A nanobody against a Fibrobacter pyrophosphokinase

The site poses a problem of mixed chemistry: a helix displays aromatic and aliphatic side chains among lysines, next to loops rich in arginine. A binder has to cover the greasy patches while accommodating the charges around them. The target is 2-amino-4-hydroxy-6-hydroxymethyldihydropteridine pyrophosphokinase from Fibrobacter, and the binder is a 117-residue nanobody, numbered sequentially rather than by an antibody scheme. All structures and effects here come from computation, not experiment.

Target sequence: MDSLNRVYIALGSNLPDRSAHLKAGRDMLHRVSAGGWVESPIYETPPVGPEGQGPYFNQVVSFWYDGDPIKLLYYLKGSELILGRKDRGHWNSREVDLDLLFFGREVCEGRPTIPHSQIYNRQFVLVPLCDIAPDWVDPKTNKTVKDLLSDLLAKEEKIPFRVIEGEEP

Starting nanobody: EVQLVESGGGLVQTGGSLRLSCTASGSISIFDFMGWYRQVPGTQYELVAGIFRDGIASYEDSVKGRFTISRDNAKNTLYLQMNSLKPEDTGMYYCAGLVEEENRYSWGQGTQVTVSS

The predicted pose of the binder on its target:
């Protein structure tokens, strides 16, 4: 009971095959899910980021987790390393990013920072998060995810995300 | 470009100890996360120990209490002290470091650890 927490994880990939990399990330997360799995649609951001940044596929998932935040972060970093390992020498690029957004109602300033510090500034996180948890109350701001997205859209032009229907390219 | 080189592997009997070293060609203070992972041939890699920039460490359950990860920024070296070794700890051990802002991992070539019965 007191070890089960609702967690929210952002997945991102900008290296082809992006859908396959997100699926590999979800498969790793299924291994530690204690049930209640929910996933957003996959969104593609337009190629408008900094130079050298290809378009990302982004997705948010949520599930029950039996453990503490440090153990989960360790698992996320381990999963990224395992999924990014290539037999092509010193390959350095991450094939999938796995970011901890929320860990139950916990608020922590530091290692780890919870909620994730970039939630409030990233439409590619808030849009898919809002699809699966619009009424989730952010323990740091006491605002719903829907309100967080509205606040961000009051400050920024809405990004024209494209929904990816699960096809592999 | 920081390169990582592992050393300290070898053959050891059950109950023995080894200390692995991962020496960097540059400053390890650039890494937000460093870890040791291993592979038993024919199996998947697993992360056995990791350490964050602020020194907080975490371990796989099967090695907790027996392995200690540490980093020495002055020597640009990551360590894994392995005590009470078991045959199931046998594998190729790799060091890795992540620079989050650059979306980049650095990987070592590995060092073999063999624990005999």
């Amino acid at each position: 009971m007191d070890s089960l927490n609702r967690v929210y994880i952002a997945l991102g990939s900008n290296l082809p095959d992006r859908s396959a990399h997100l699926k590999a990330g979800r498969d790793m997360l299924h291994r530690v899910s204690a049930g209640g799995w929910v996933e957003s649609p996959i969104y593609e951001t337009p190629p408008v980021g900094p130079e050298g940044q290809g378009p990302y596929f982004n997705q948010v998932v949520s599930f029950w987790y039996d453990g503490d935040p440090i153990k989960l972060l360790y698992y996320l970093k381990g999963s990224e390393l395992i999924l990014g390992r290539k037999d092509r020498g010193h390959w350095n690029s991450r094939e999938v990013d796995l970011d901890l957004l929320f860990f139950g109602r916990e608020v922590c300033e530091g290692r780890p920072t919870i909620p994730h510090s970039q939630i409030y500034n990233r439409q590619f996180v808030l849009v898919p998060l809002c699809d699966i948890a619009p009424d989730w109350v952010d323990p740091k701001t006491n605002k719903t995810v829907k309100d967080l997205l509205s606040d961000l859209l009051a400050k920024e032009e809405k990004i024209p995300f494209r929904v990816i229907e699960g096809e592999e390219p | 470009e920081v390169q990582l080189v592992e050393s300290g592997g070898g053959l050891v009997q059950t109950g023995g100890s080894l200390r692995l070293s991962c020496t960097a060609s540059g400053s390890i203070s650039i890494f937000d996360f460093m870890g040791w992972y291993r592979q038993v041939p024919g199996t998947q890699y697993e992360l056995v120990a990791g350490i964050f920039r602020d020194g907080i460490a975490s371990y796989e359950d099967s090695v907790k209490g027996r392995f200690t990860i540490s980093r020495d920024n002055a020597k640009n070296t990551l360590y894994l002290q392995m005590n009470s070794l078991k045959p199931e700890d046998t594998g190729m051990y790799y060091c890795a470091g992540l620079v989050e802002e650059e979306n980049r991992y650095s990987w070592g070539q590995g060092t073999q650890v063999t624990v005999s019965s």

In the starting model, the nanobody's framework and CDR2 lie along the target helix from I70 to I82, with CDR2 also reaching target R111. CDR1 meets target K77 and L81, and CDR3 runs beside the target loop bearing N92 and R94. This is the initial working design.

1. Consider G50L, N103Y and S106Y together. In CDR2, G50 grazes target Y74; in CDR3, N103 hydrogen-bonds to and packs against target R94, while S106 has no regular partner. Predicted affinity falls sharply. No reliable pose emerges, so the substitutions cannot be judged separately, though each adds bulk that the interface may not accommodate. The starting design stays.

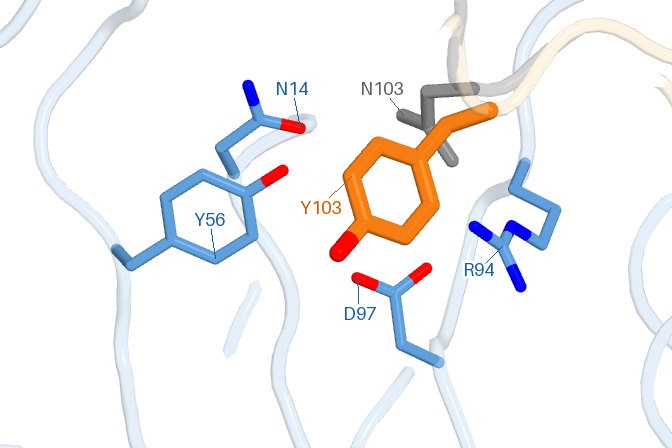
N103Y overlaid on the earlier pose near target N14, Y56, R94 and D97, with the old side chain gray, the new one orange and target residues blue. Dashes in these pictures mark polar contacts in a single prediction; a bond that most other predictions lack is treated as absent in the text.

2. R104A shortens a CDR3 arginine that rests against target N92. Relative to the working design, it strengthens the predicted association. The alanine packs on target W91, and framework Y37 gains a hydrogen bond to the backbone of target G78, although the binder's A49 and D61 lose polar contacts. A small, uncharged residue probably fits this arginine-rich loop more easily. R104A is carried forward.

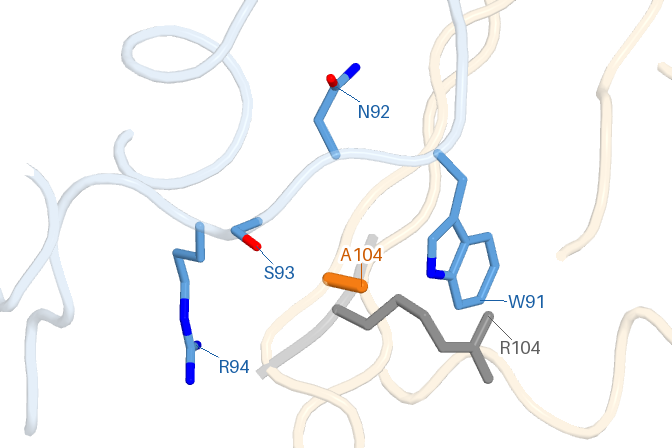
R104A beside target W91, N92, S93 and R94.

3. Introduce F31L, S58E and Y105R, where F31 packs on target W91, S58 on target Y74, and Y105 across target L81, G84 and N92 to R94. What you get is an improvement in predicted binding. L31 still meets W91, and E58 covers target I70 as well as Y74, despite lying near the like charge of target D68. R105 keeps the tyrosine's main-chain bond to N92, adds hydrogen bonds to the target backbone at E80, S93 and R94, and forms a salt bridge with target E95. The credit cannot be divided, and all three enter the working design.

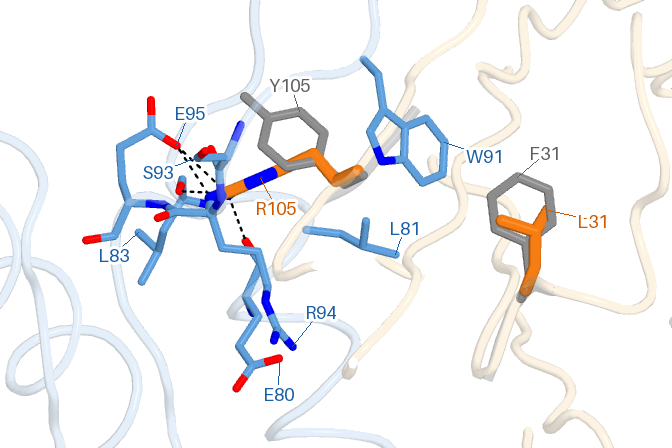
Y105R and F31L with target E80, L81, L83, W91, S93, R94 and E95.

4. Consider R105N, which replaces the arginine holding that salt bridge and those added hydrogen bonds. The computed affinity rises. Asparagine keeps only the packing on target L81 and the main-chain bond to target N92, and the binder's L31 slips off target W91. The contacts do not explain the gain; perhaps the arginine's bonds fail to repay the cost of confining a long cation near target R94. N105 is adopted.

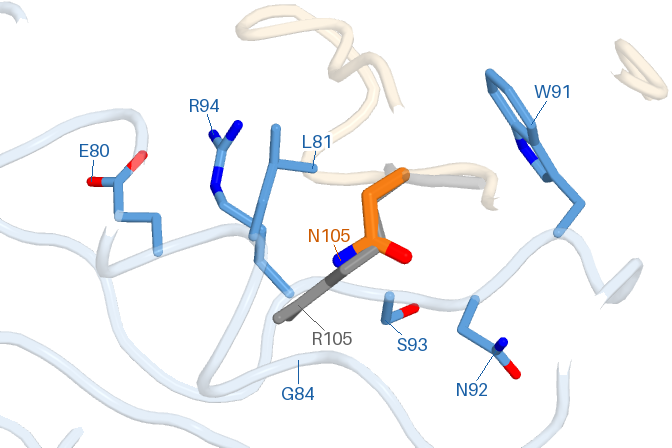
R105N among target E80, L81, G84, W91, N92, S93 and R94.

5. A104S adds a hydroxyl to the alanine lying against target W91. It leaves the modelled association essentially unaltered. The serine only brushes target N92, S93 and R94, while framework E60 gains a hydrogen bond to target Y74. Since either small residue serves better than arginine, modest size or lack of charge seems to matter more than the W91 contact. Alanine stays.

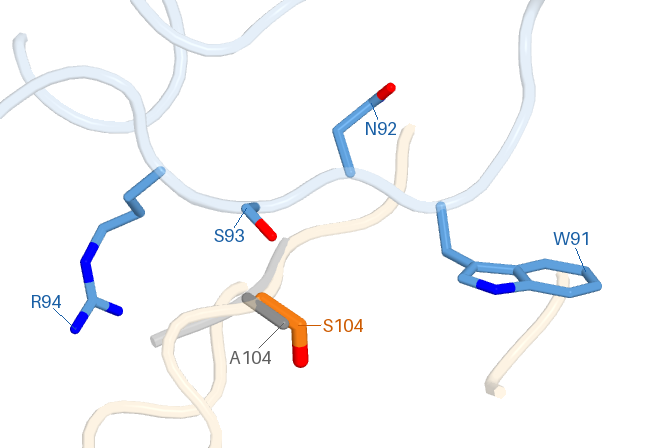
A104S next to target W91, N92, S93 and R94.

6. Introduce G50K, F52G and D54L into CDR2, where G50 skims target Y74, F52 packs on target I70, L73 and R111, and D54 forms a salt bridge with R111. The result is a steep decline in predicted binding, with no dependable pose. Losing the aromatic ring, losing the ion pair or crowding position 50 could each contribute. None is kept.

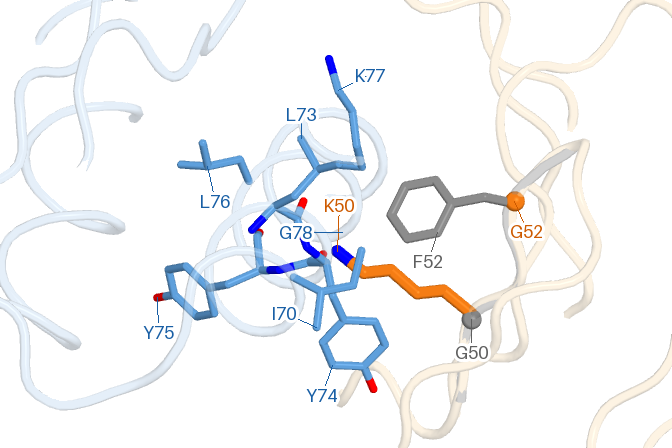
F52G and G50K overlaid on the earlier pose, with target I70 and L73 through G78.

7. Consider F33L, F52H and Y59F. F33 lies on target Y74, K77 and L81, F52 on target I70, L73 and R111, and the backbone of Y59 bonds to target K71. The expected affinity drops far below the working design's. The pose shifts: L33 meets target L73 and Y74, H52 keeps R111 and bonds to the backbone of target G110, and F59 hardly reaches K71. Replacing both phenylalanines plausibly loosens the hold on the helix, but no single cause is isolated. The set is discarded.

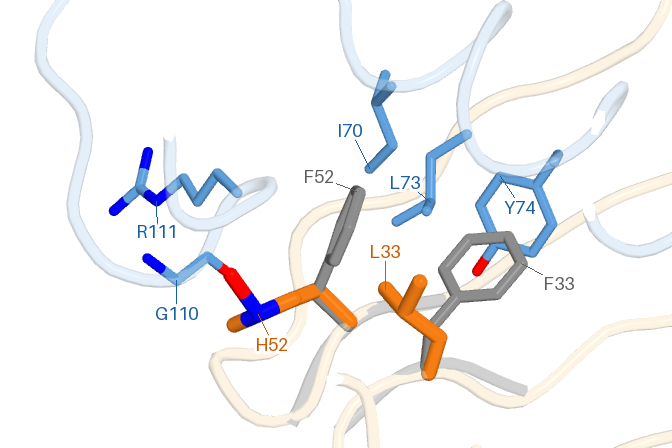
F52H and F33L, the old binder overlaid on the new pose, with target I70, L73, Y74, G110 and R111.

8. E100V replaces a CDR3 glutamate that forms salt bridges with target K77 and R94 and bonds to R94 through its backbone, while sitting close to the like-charged target E80. It greatly weakens the predicted association. Valine makes no lasting contact, and distant contacts go too, including binder I56 on target R111. The two ion pairs apparently outweigh any repulsion from E80. Glutamate is retained.

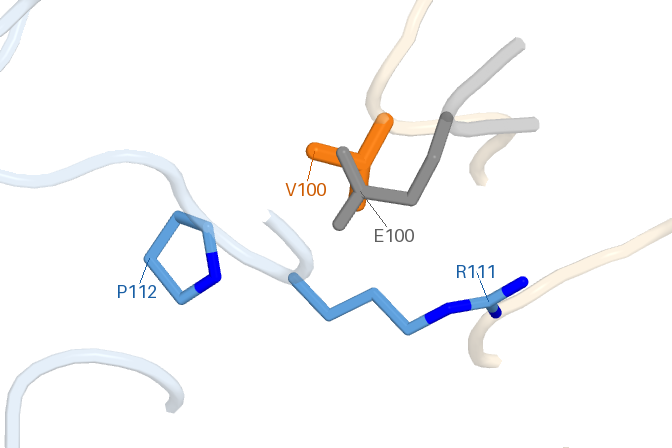
E100V, the old binder overlaid on the new pose, with target R111 and P112.

9. Introduce E100N, putting a shorter, neutral amide in place of the carboxylate between target K77 and R94, and you get a large decline in modelled binding. Asparagine finds no stable partner, and the binder's V2 and V99 come away from target W91. Hydrogen-bonding capacity alone seems insufficient, and E100 stays.

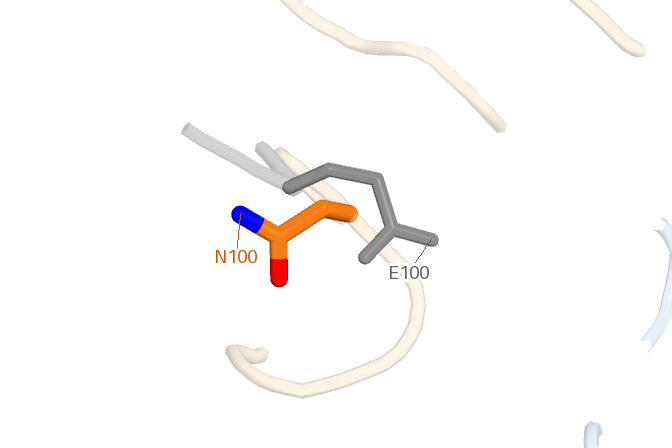
E100N, the old binder overlaid on the new pose, with no target residue near enough to draw.

10. Consider E100M, which offers target K77 and R94 an uncharged side chain of roughly glutamate's reach. Predicted affinity is much lower. Methionine also fails to settle on the target, and V2 and V99 again lose target W91. With branched, polar and long neutral replacements all faring poorly, the negative charge is the likeliest requirement. The working design is unchanged.

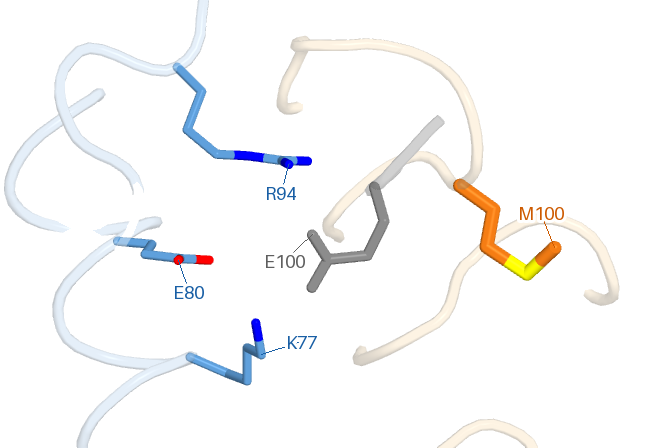
E100M with target K77, E80 and R94.

11. E58P alters a CDR2 glutamate that, in the working design, packs on target I70 and Y74 and forms a salt bridge with target K71. It weakens the computed association. Proline keeps only Y74, and the backbone bond from binder E60 to Y74 is lost, although A49 regains its own. The missing ion pair and I70 packing may be responsible, as may proline's constraint on the backbone. E58 is kept.

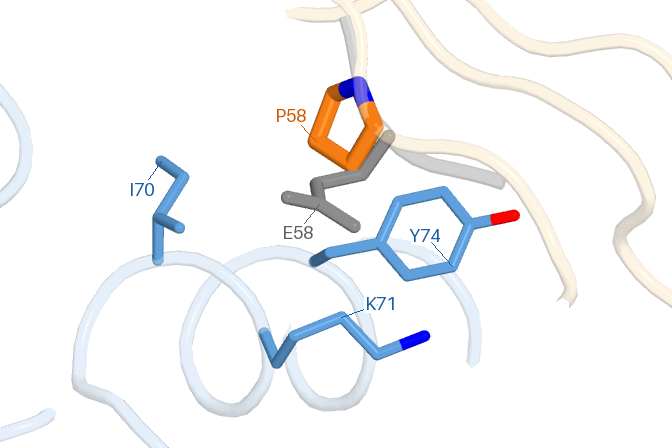
E58P beside target I70, K71 and Y74.

12. Introduce L98F, at a CDR3 leucine packed against target K77 and L81, and predicted binding declines. Phenylalanine touches the same residues, but the pose shifts. Binder F33 leaves L81 and picks up target L73, and binder Y37 trades its bond to the backbone of target G78 for one at Y74. The larger ring probably displaces its neighbors along the helix, and leucine stays.

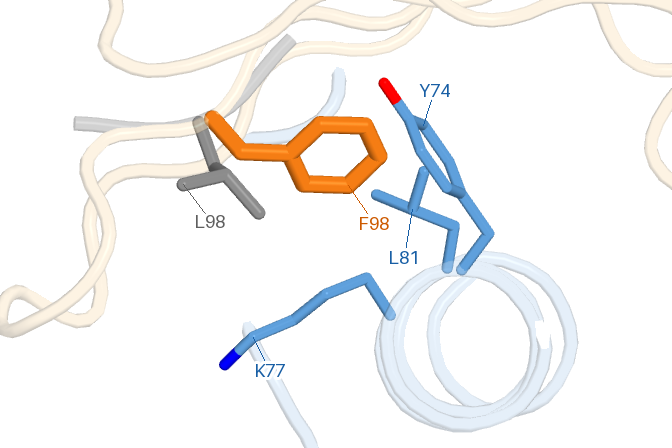
L98F, the old binder overlaid on the new pose, with target Y74, K77 and L81.

13. Consider L31F, V99T and N105D. L31 grazes target W91, V99 packs on it, and N105 holds target L81 and the backbone of N92. The modelled affinity is greatly lowered. In a shifted pose, F31 has no consistent contact, T99 bonds through its backbone to target K77, and D105 pairs with K77, keeping L81 but losing N92. Binder F33 loses both K77 and L81. The new acid may pull CDR3 out of register, though the three effects cannot be separated. None is adopted.

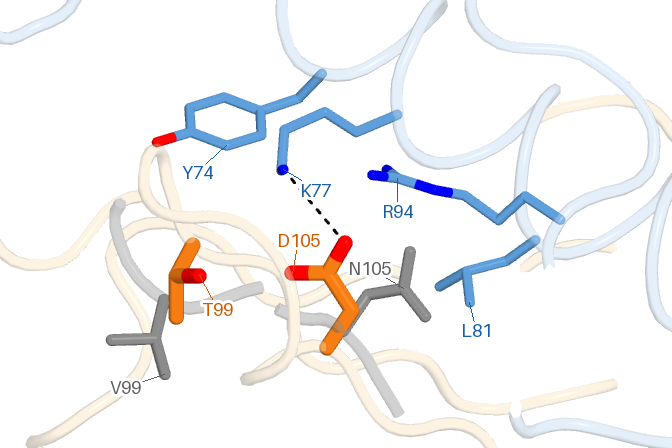
N105D and V99T, the old binder overlaid on the new pose, with target Y74, K77, L81 and R94.

14. D54N, L98P and V99L change the aspartate paired with target R111, the leucine on target K77 and L81, and the valine on target W91. Together they markedly weaken the predicted association. N54 still packs on R111 without the salt bridge, P98 keeps only L81, and L99 makes no sustained contact. Several parts of the interface erode at once, so the cause is ambiguous, and the working design stands.

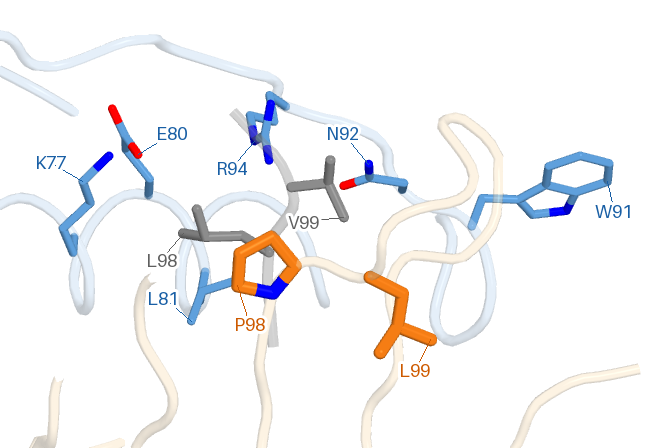
L98P and V99L with target K77, E80, L81, W91, N92 and R94.

15. Introduce L98Y in place of the leucine on target K77 and L81, and what follows is a large decline in expected binding. Tyrosine only skims K77 and target E80, leaving L81, and binder E100 loses its backbone bond to target R94. As with phenylalanine, the ring seems a poor fit, and the hydroxyl may add a cost for burying a polar group. L98 remains.

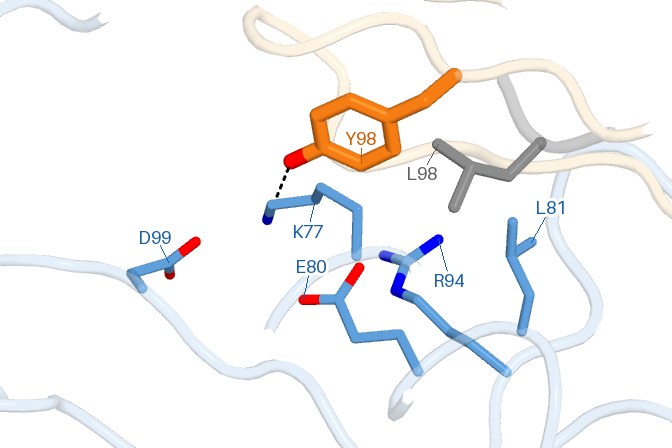
L98Y near target K77, E80, L81, R94 and D99.

16. Consider G50S, at the glycine that lightly touches target Y74. Predicted affinity drops steeply. Serine packs on Y74, but framework L47 loses that ring, and binder D54 and I56 no longer pack on target R111. Even a small side chain appears to disturb the seating of CDR2, which fits the poor showing of the variants carrying leucine or lysine here. Glycine is retained.

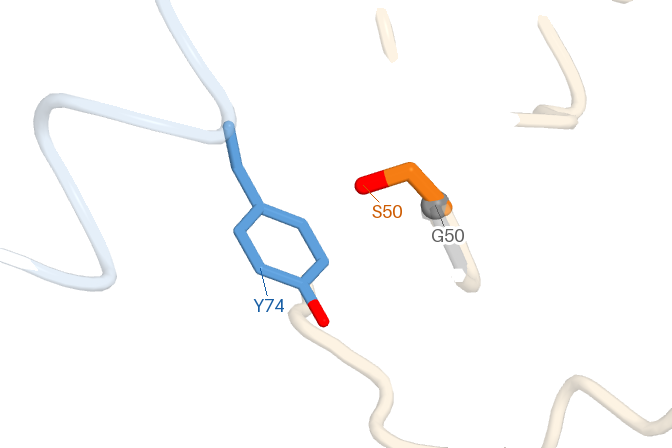
G50S beside target Y74.

17. E102I makes a hydrophobic residue of a CDR3 glutamate that just brushes target W91. The computed association is about the same. Isoleucine does pack on the tryptophan, but this contact, presumably at the exposed rim, brings no clear benefit. E102 stays.

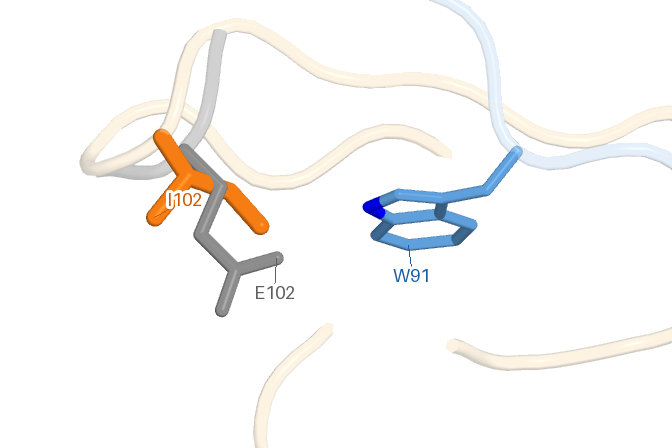
E102I beside target W91.

The best design overall is variant 4, which carries F31L, S58E, R104A and Y105N relative to the start. Its modelled interface is confident, and it is predicted to bind far better than the starting nanobody.

Final sequence: EVQLVESGGGLVQTGGSLRLSCTASGSISILDFMGWYRQVPGTQYELVAGIFRDGIAEYEDSVKGRFTISRDNAKNTLYLQMNSLKPEDTGMYYCAGLVEEENANSWGQGTQVTVSS

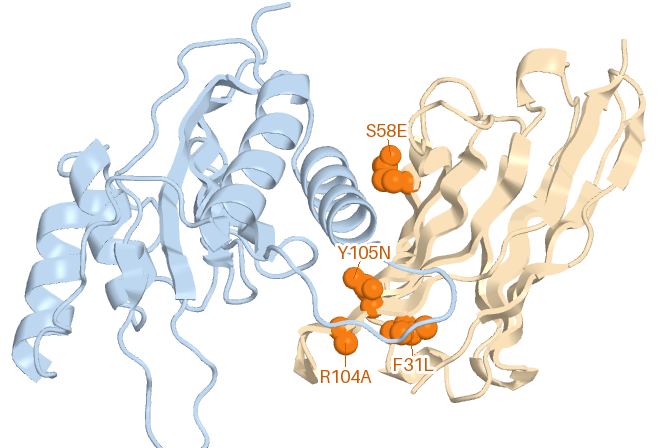
The whole final complex, with the target pale blue, the binder pale orange and side chains that differ from the start as orange spheres.

The predictions favor a close hydrophobic fit along the target helix, flanked by acids that meet its basic residues. The clearest preferences in the binder are glutamate at 100, between target K77 and R94; leucine at 98, on target K77 and L81; and glycine at 50, beside target Y74. Glutamate at 58, near target K71, is preferred to proline. F33 and F52 cover the helix and D54 pairs with target R111, although these were changed only in combinations. Framework Y37, Y45, L47 and W107 add packing on target Y74, L81 and I82, but were never varied.

Along the target loop from W91 to R94, the models favor a small, neutral residue at binder position 104 and asparagine over arginine at 105, with the main-chain bond to target N92 intact. They disfavor neutral replacements at 100, aromatic rings at 98 and even a small side chain at 50. Added contacts alone, such as those of arginine at 105 or isoleucine at 102, do not reliably mean tighter predicted binding.